Q: A phenylalanine sits on a strand in this site on the ribosomal protein S18 acetylase RimI, with acidic residues on nearby strands and loops. What does a minibinder need to fit there?

Target: MSVVIRPHGIDDVEAVAKVHVETWRETYRGLMPDELLDSPDMVENRRRMWTSLLTPENRRDYSSAIADQDGTVVGIALSGPSPGDERGSDRHLFVLYTYSAIHGSGVGQRLLDAVVNLEERTSLWVADPNPRARAFYRRNGFTCDGEVKTDEYDGVREVRMVRERPDASVH

Starting binder: SEELERLVELVKRNPKLRRLFEYVYRVFGSPEVVEAVLRRLLPHVRRRMARDGEGRLSVNEEDERFVANLVRRMISPPPGWY

Backbone model:
Amino acid sequence: MSVVIRPHGIDDVEAVAKVHVETWRETYRGLMPDELLDSPDMVENRRRMWTSLLTPENRRDYSSAIADQDGTVVGIALSGPSPGDERGSDRHLFVLYTYSAIHGSGVGQRLLDAVVNLEERTSLWVADPNPRARAFYRRNGFTCDGEVKTDEYDGVREVRMVRERPDASVH
Amino acid sequence: SEELERLVELVKRNPKLRRLFEYVYRVFGSPEVVEAVLRRLLPHVRRRMARDGEGRLSVNEEDERFVANLVRRMISPPPGWY
């Protein structure tokens, strides 16, 4: 299978925005109100965000990747500074998605490795239940840290997973 | 609104909240998104104040965590199927 992993560029923004909204709708279908999920301006909001991430400042701090299969975007990933981390040492994995047809092909792993550095403490939130995603993250050294949230607005339950730096026991 | 304007002043004086709102602006590039976050924050602050028996508008670490979580969710759903 000929899949290229690369950062997104301006010519990718439309495709990436659509894939991002599709994965959002798939993840939260049945977990939050349909009128929120099916809002007609979601793609536009994602297009603006993925365009904004290409500014020089954002490119320094945010890491993106797409999986490009013969000109078609089949996966996306995004990491960046964890919101609220004043030290700036923690990373957050915001997005990791591949189409189900390429699950088990190693593309998800390649996307993760493209946007997350093993030397950086990294966190993420996984919708609960989601045993497939949790198994994938456990294989990659992420463990649940006990933080759980249920959003008051949409009712979605999430659990946090963290991968520590290799030498965290020294600090 | 007068209460929203007071919240803006409280946010400006709180270094963590100010940085979180700068984060929102940097990622989305839109004053409208910043305003939307403020409009979500105000009801949260009111509920927290009511729970705690507070009468004067104020912000604290719980509000900081609320905003941080809201910003995270606005950027993405949790990582999903792959």
């Amino acid at each position: 299978m000929s899949v290229v992993i690369r950062p997104h560029g301006i010519d990718d923004v439309e495709a990436v925005a659509k894939v991002h909204v599709e994965t959002w709708r798939e993840t939260y279908r049945g977990l939050m109100p349909d009128e929120l999920l099916d809002s007609p301006d979601m793609v536009e909001n994602r297009r603006r965000m993925w365009t904004s991430l290409l500014t020089p400042e954002n490119r320094r701090d945010y890491s993106s990747a797409i999986a490009d299969q013969d000109g078609t975007v089949v996966g996306i990933a995004l990491s960046g500074p964890s919101p609220g981390d004043e030290r700036g040492s923690d990373r957050h994995l915001f997005v990791l998605y591949t189409y189900s047809a390429i699950h088990g092909s190693g593309v998800g792993q390649r996307l993760l490795d493209a946007v997350v550095n093993l030397e950086e403490r990294t966190s993420l939130w996984v919708a609960d239940p989601n045993p497939r995603a949790r198994a994938f993250y456990r294989r990659n050294g992420f463990t649940c840290d006990g933080e759980v949230k249920t959003d008051e607005y949409d009712g979605v339950r999430e659990v946090r997973m963290v991968r520590e730096r290799p030498d965290a026991s020294v600090h | 609104s007068e209460e929203l304007e007071r919240l803006v002043e409280l946010v400006k004086r709180n270094p963590k909240l100010r940085r979180l709102f700068e984060y929102v602006y940097r990622v989305f590039g839109s004053p409208e998104v910043v305003e939307a976050v403020l409009r979500r924050l105000l009801p949260h602050v009111r509920r927290r104040m009511a729970r705690d028996g507070e009468g004067r508008l104020s912000v604290n670490e719980e509000d900081e965590r609320f905003v941080a979580n809201l910003v995270r969710r606005m950027i993405s759903p949790p990582p999903g199927w792959y």

A: Comparing variants gives some clues about the surface around that residue, target F94. All structures and binding outcomes here come from calculation, not experiment. Each variant is built on the current lead, initially the starting binder, and compared with it.

Q: What does Y23→F do in the binder's helix 2?

A: Y23 hydrogen-bonds to target Y62 and the P81 backbone, and rests against P81 and P83. Predicted binding is reduced. Phenylalanine touches target Y62 and P83 but lacks the hydroxyl, so the missing hydrogen bonds are the likely cost.

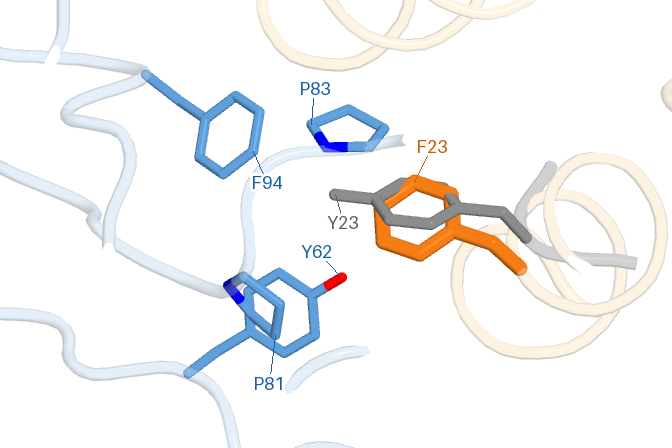
Y23→F beside target Y62, P81 and P83, with the old side chain gray, the new one orange and target residues blue. Each close-up shows one of several predicted models, with close polar atoms joined by dashes; only those that persist from model to model count as bonds in the text.

Q: And F28→L, on the same helix?

A: F28 lies against target M49. The variant scores about level with the current lead. Leucine keeps that contact, suggesting that an aromatic ring is optional here. F28 stays.

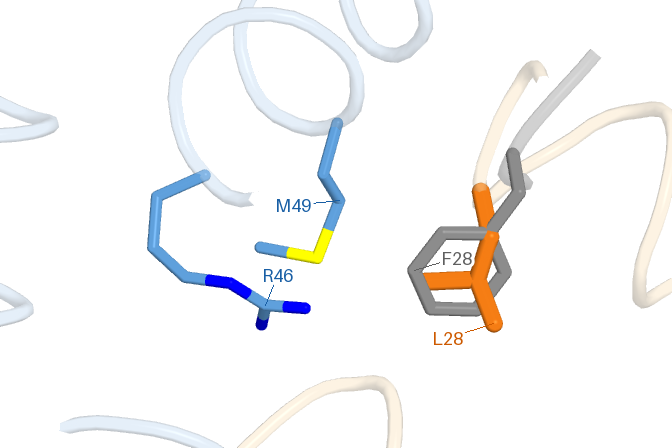
F28→L near target R46 and M49.

Q: How does R73→Y fare in helix 4?

A: R73 forms salt bridges with target D151, D154 and E158. Predicted affinity falls. Tyrosine still touches D151 and E158, but a neutral ring is probably a poor partner for this acidic cluster.

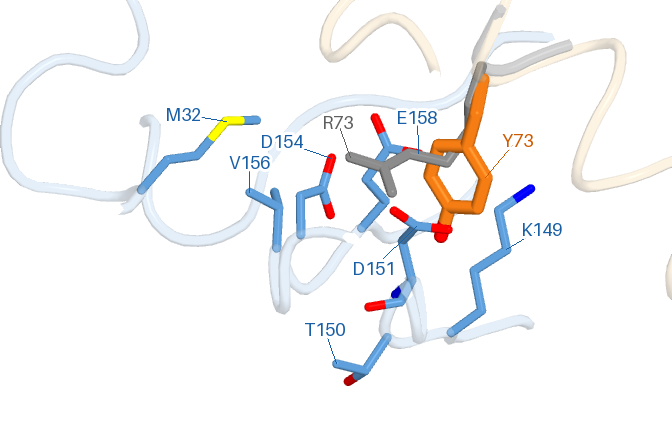
R73→Y among target D151, D154 and E158.

Q: What about I75→P?

A: I75, in helix 4, nestles against target M49 and F94, and its backbone hydrogen-bonds to R46. The predicted loss is large. No reliable bound arrangement emerges, but proline plausibly distorts the helix while giving up hydrophobic bulk.

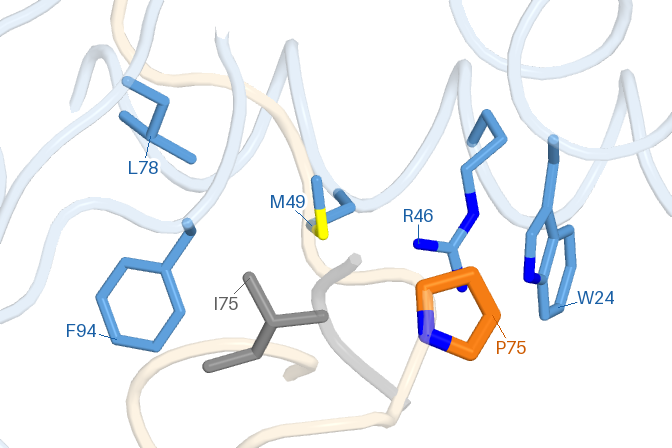
I75→P laid onto the earlier pose, near target R46, M49 and F94.

Q: What happens with R72→N + P78→I?

A: R72, in helix 4, lies against target H92, F94 and W125 and pairs with E158. P78, in the binder's tail loop, touches target Y28, V126, A127 and E158. The pair is strongly disfavored by the calculation. N72 only hydrogen-bonds to target H92, while I78 keeps proline's partners and adds T27. Losing arginine looks the likelier cause, though the replacements are not separated.

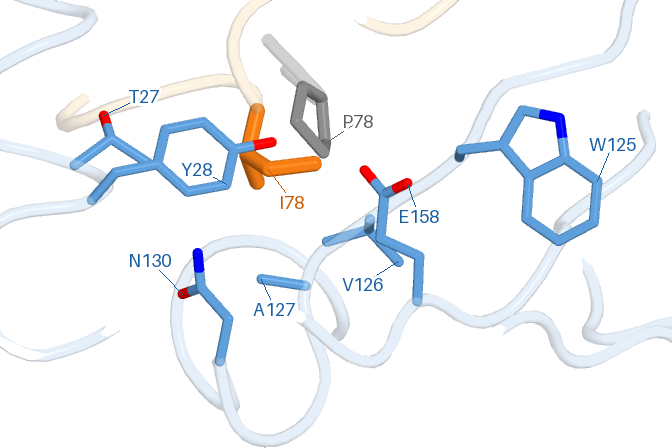
P78→I near target T27, Y28, V126, A127 and E158.

Q: And V71→L?

A: V71 meets target P83 from helix 4. The variant scores below the current lead. Leucine touches the same proline, so the local contacts do not explain the result. Elsewhere, binder R19 loses its salt bridge to target E86, which may contribute.

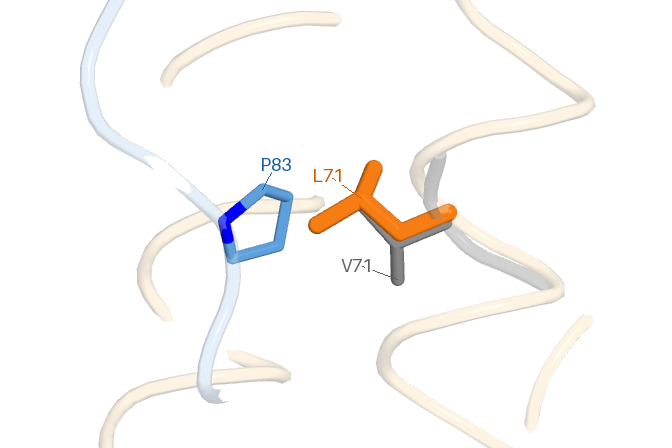
V71→L beside target P83.

Q: What comes of V27→A + M74→F?

A: V27, in helix 2, touches target M49 and Y62 and makes a backbone hydrogen bond to S52. The backbone of M74, in helix 4, bonds to target R46. Predicted affinity falls sharply, and the binder cannot be placed with confidence. Alanine may leave a gap or phenylalanine may crowd its neighbors; neither can be singled out.

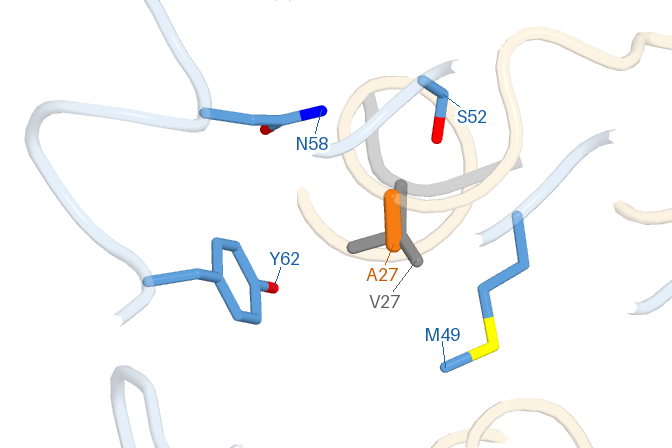
V27→A near target M49, S52 and Y62.

Q: What about R73→N?

A: This again replaces the arginine that bridges target D151, D154 and E158. Predicted binding is reduced. Asparagine hydrogen-bonds to target K149 and D151, and binder R72 loses its own bridge to E158. Together with the tyrosine variant, this suggests that position 73 needs charge and reach.

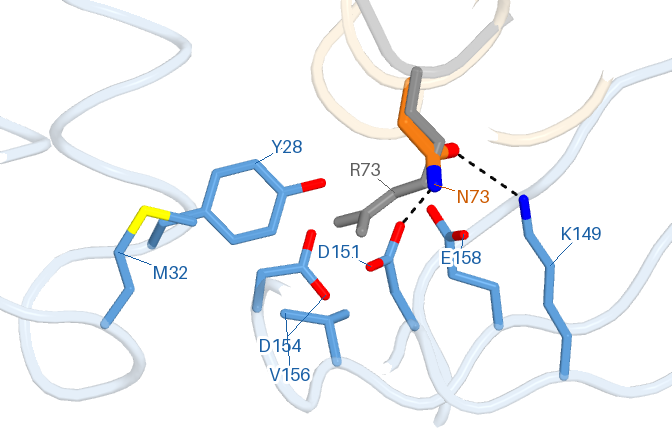
R73→N near target K149, D151, D154 and E158.

Q: How does R72→K + W81→Y compare?

A: R72 spans target H92, F94, W125 and E158, while W81, in the tail, touches target H103 and R132. The result is a predicted loss. K72 meets target P83 and H92 without the salt bridge, and Y81 shifts to target T27 and Y97. Positive charge alone may not suffice at 72, but either replacement could be responsible.

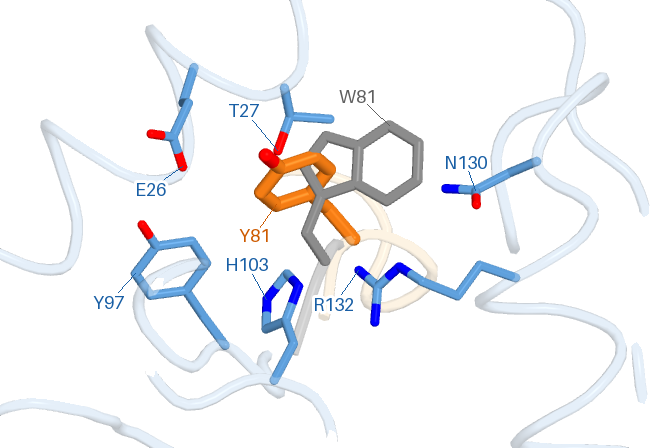
W81→Y with target T27, Y97, H103 and R132.

Q: And R72→E by itself?

A: This reverses the charge that pairs with target E158, beside H92, F94 and W125. It is disfavored by the calculation. Glutamate finds other target partners, touching P83, hydrogen-bonding to W125 and forming a salt bridge with K149. These apparently cannot make up for arginine's aromatic packing and its link to E158.

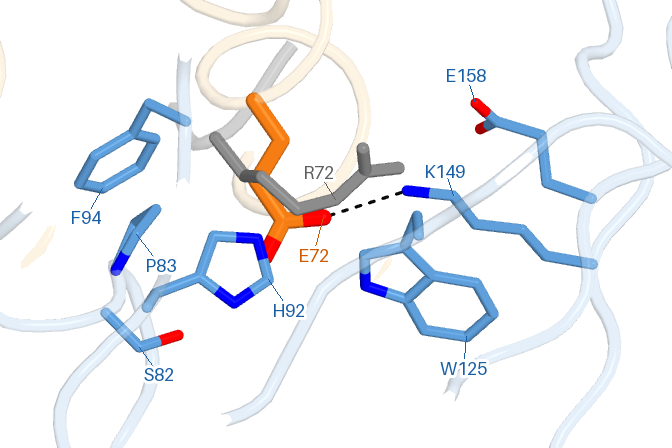
R72→E among target P83, W125, K149 and E158.

Q: What does A68→V do?

A: A68, in helix 4, sits against target P83. Predicted binding is essentially unchanged. Valine meets the same residue, so its extra bulk seems tolerated but unhelpful. The starting binder remains the current lead.

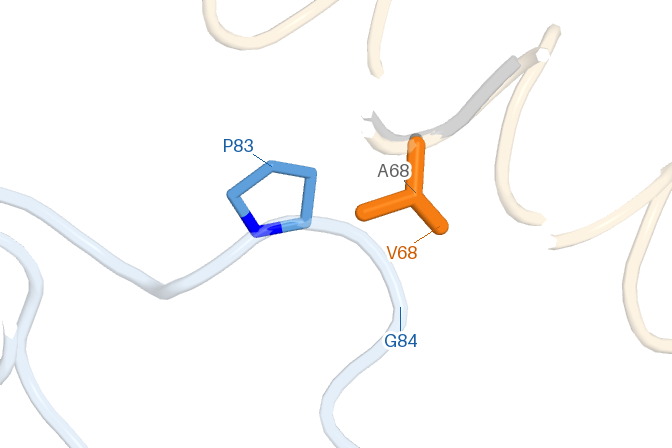
A68→V beside target P83 and G84.

Q: What about P79→Y, in the tail?

A: P79 contacts target L93, W125 and Y137. Predicted binding is improved, and this variant becomes the current lead. Tyrosine lies against target T27 and A127 instead, binder W81 gains target L96 and G108, and binder E32 pairs with target R48. Removing proline's constraint may let the tail settle better, with the aromatic ring adding packing.

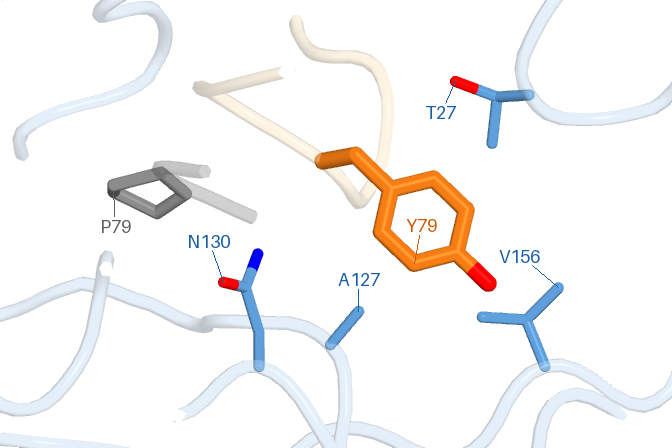
P79→Y near target T27 and A127, with the old binder laid onto the new pose.

Q: And P78→K + G80→F?

A: In the current lead, P78 touches target T27 and Y28 and shares a backbone hydrogen bond with A127. Binder G80 only grazes target L96 and Y97. The variant scores far below the current lead and yields no dependable pose. Two large side chains may disrupt the tail's fit, though their separate effects are unknown.

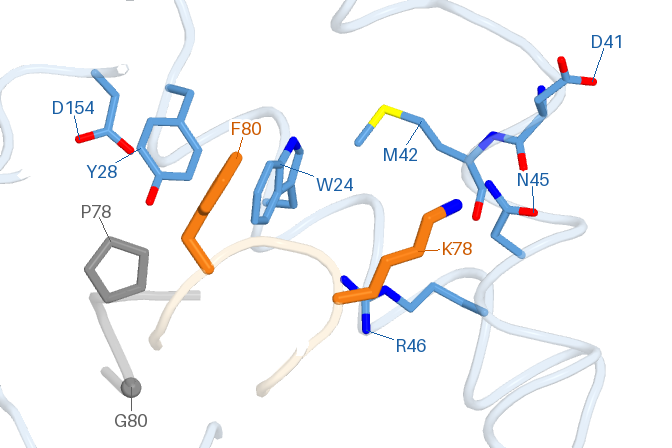
P78→K + G80→F laid onto the earlier pose, near target W24, Y28, M42 and R46.

Q: What happens with V37→A, in helix 3?

A: V37 has no consistent contact with the target. Predicted affinity rises, and A37 joins Y79 in the current lead. Alanine makes no lasting contact either, so the interface offers no clear explanation. A shift in the binder's own helix packing is possible.

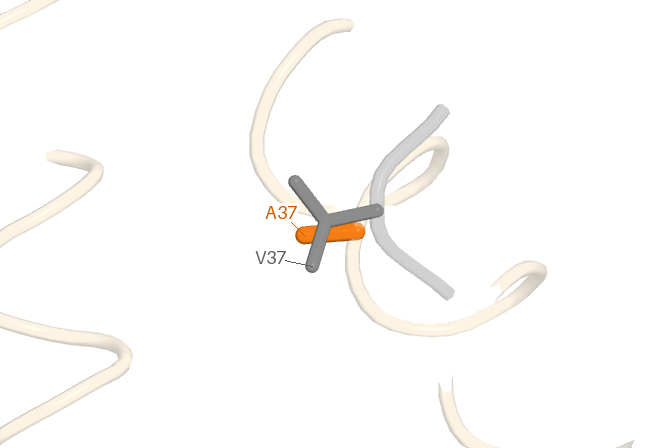
V37→A, with no target residue close enough to draw.

Q: How does R26→K + P77→G fare?

A: R26, in helix 2, forms salt bridges with target E57 and D61 and hydrogen bonds with S52, E57 and N58. P77, in the tail, rests on target W24. The pair brings a predicted gain, and both are carried forward. Lysine preserves the salt bridges, the G77 backbone hydrogen-bonds to target R46, and binder P78 picks up target V21. A more flexible tail may help, but the credit cannot be divided.

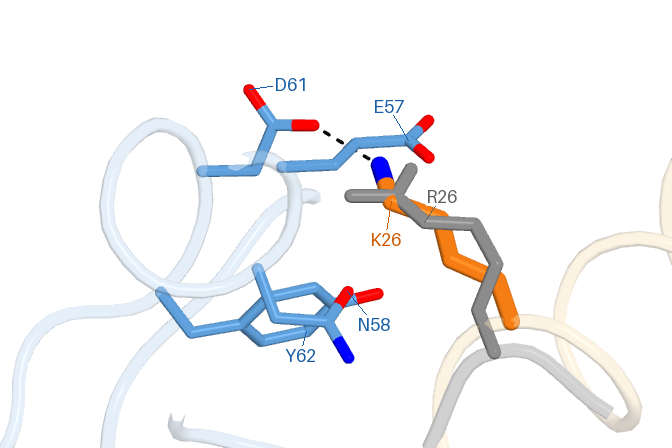
R26→K beside target E57, N58 and D61.

Q: And G77→S?

A: G77 holds target R46 through its backbone. Predicted binding is about unchanged, so glycine stays. Serine touches target W24 instead, and binder Y82 gains a hydrogen bond to target N45, perhaps an even trade.

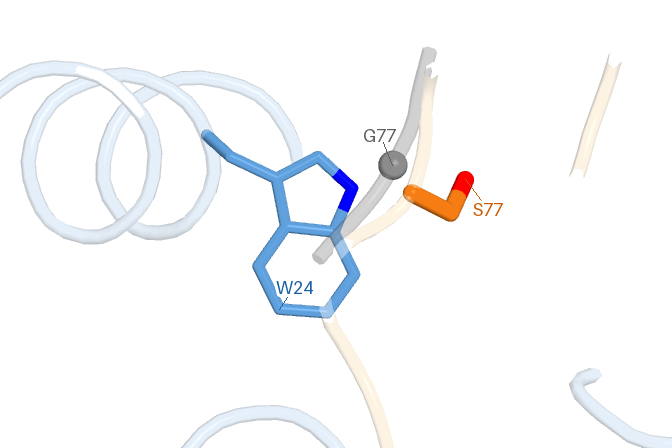
G77→S beside target W24.

Q: Which design ranks highest overall?

A: The one carrying R26→K + V37→A + P77→G + P79→Y. It scores far above the start, and its interface is confidently predicted. In this model, the tail's P78 lies against target V21, W24, M42 and R46, and its Y79 against target W24 and Y153. These partners differ from earlier models, so the tail's exact placement deserves caution.

Its sequence: SEELERLVELVKRNPKLRRLFEYVYKVFGSPEVVEAALRRLLPHVRRRMARDGEGRLSVNEEDERFVANLVRRMISGPYGWY

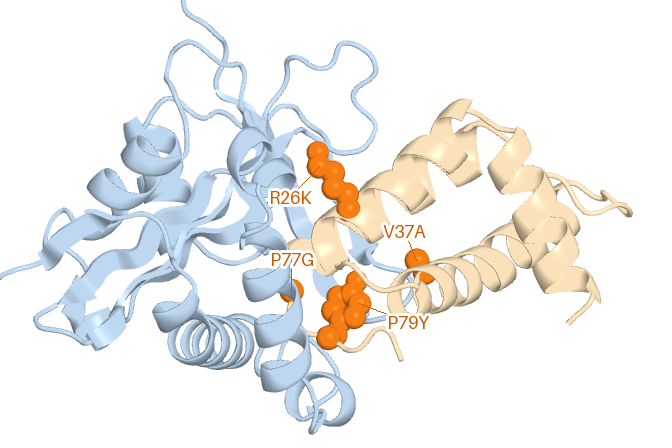
The whole final complex, with the target pale blue, the binder pale orange and side chains that differ from the start as orange spheres.

Q: So what does this target want from a binder?

A: On helix 4, the predictions favor arginine at 72, for target F94, its aromatic neighbors and E158, and at 73, for the acidic cluster. They favor isoleucine over proline at 75, against target M49 and F94, and valine over leucine at 71.

On helix 2, they favor tyrosine's hydroxyl at 23. The best design also keeps a positive residue at 26 for target E57 and D61, and hydrophobic residues at 27 and 28 for target M49. Elsewhere in the binder, alanine is preferred at 37 and tyrosine at 79, while glycine and serine do about equally well at 77.

The predictions argue against neutralizing 73, reversing the charge at 72 or putting proline at 75. Replacing V27, M74, P78 or G80 also looks risky, although that evidence comes only from paired replacements.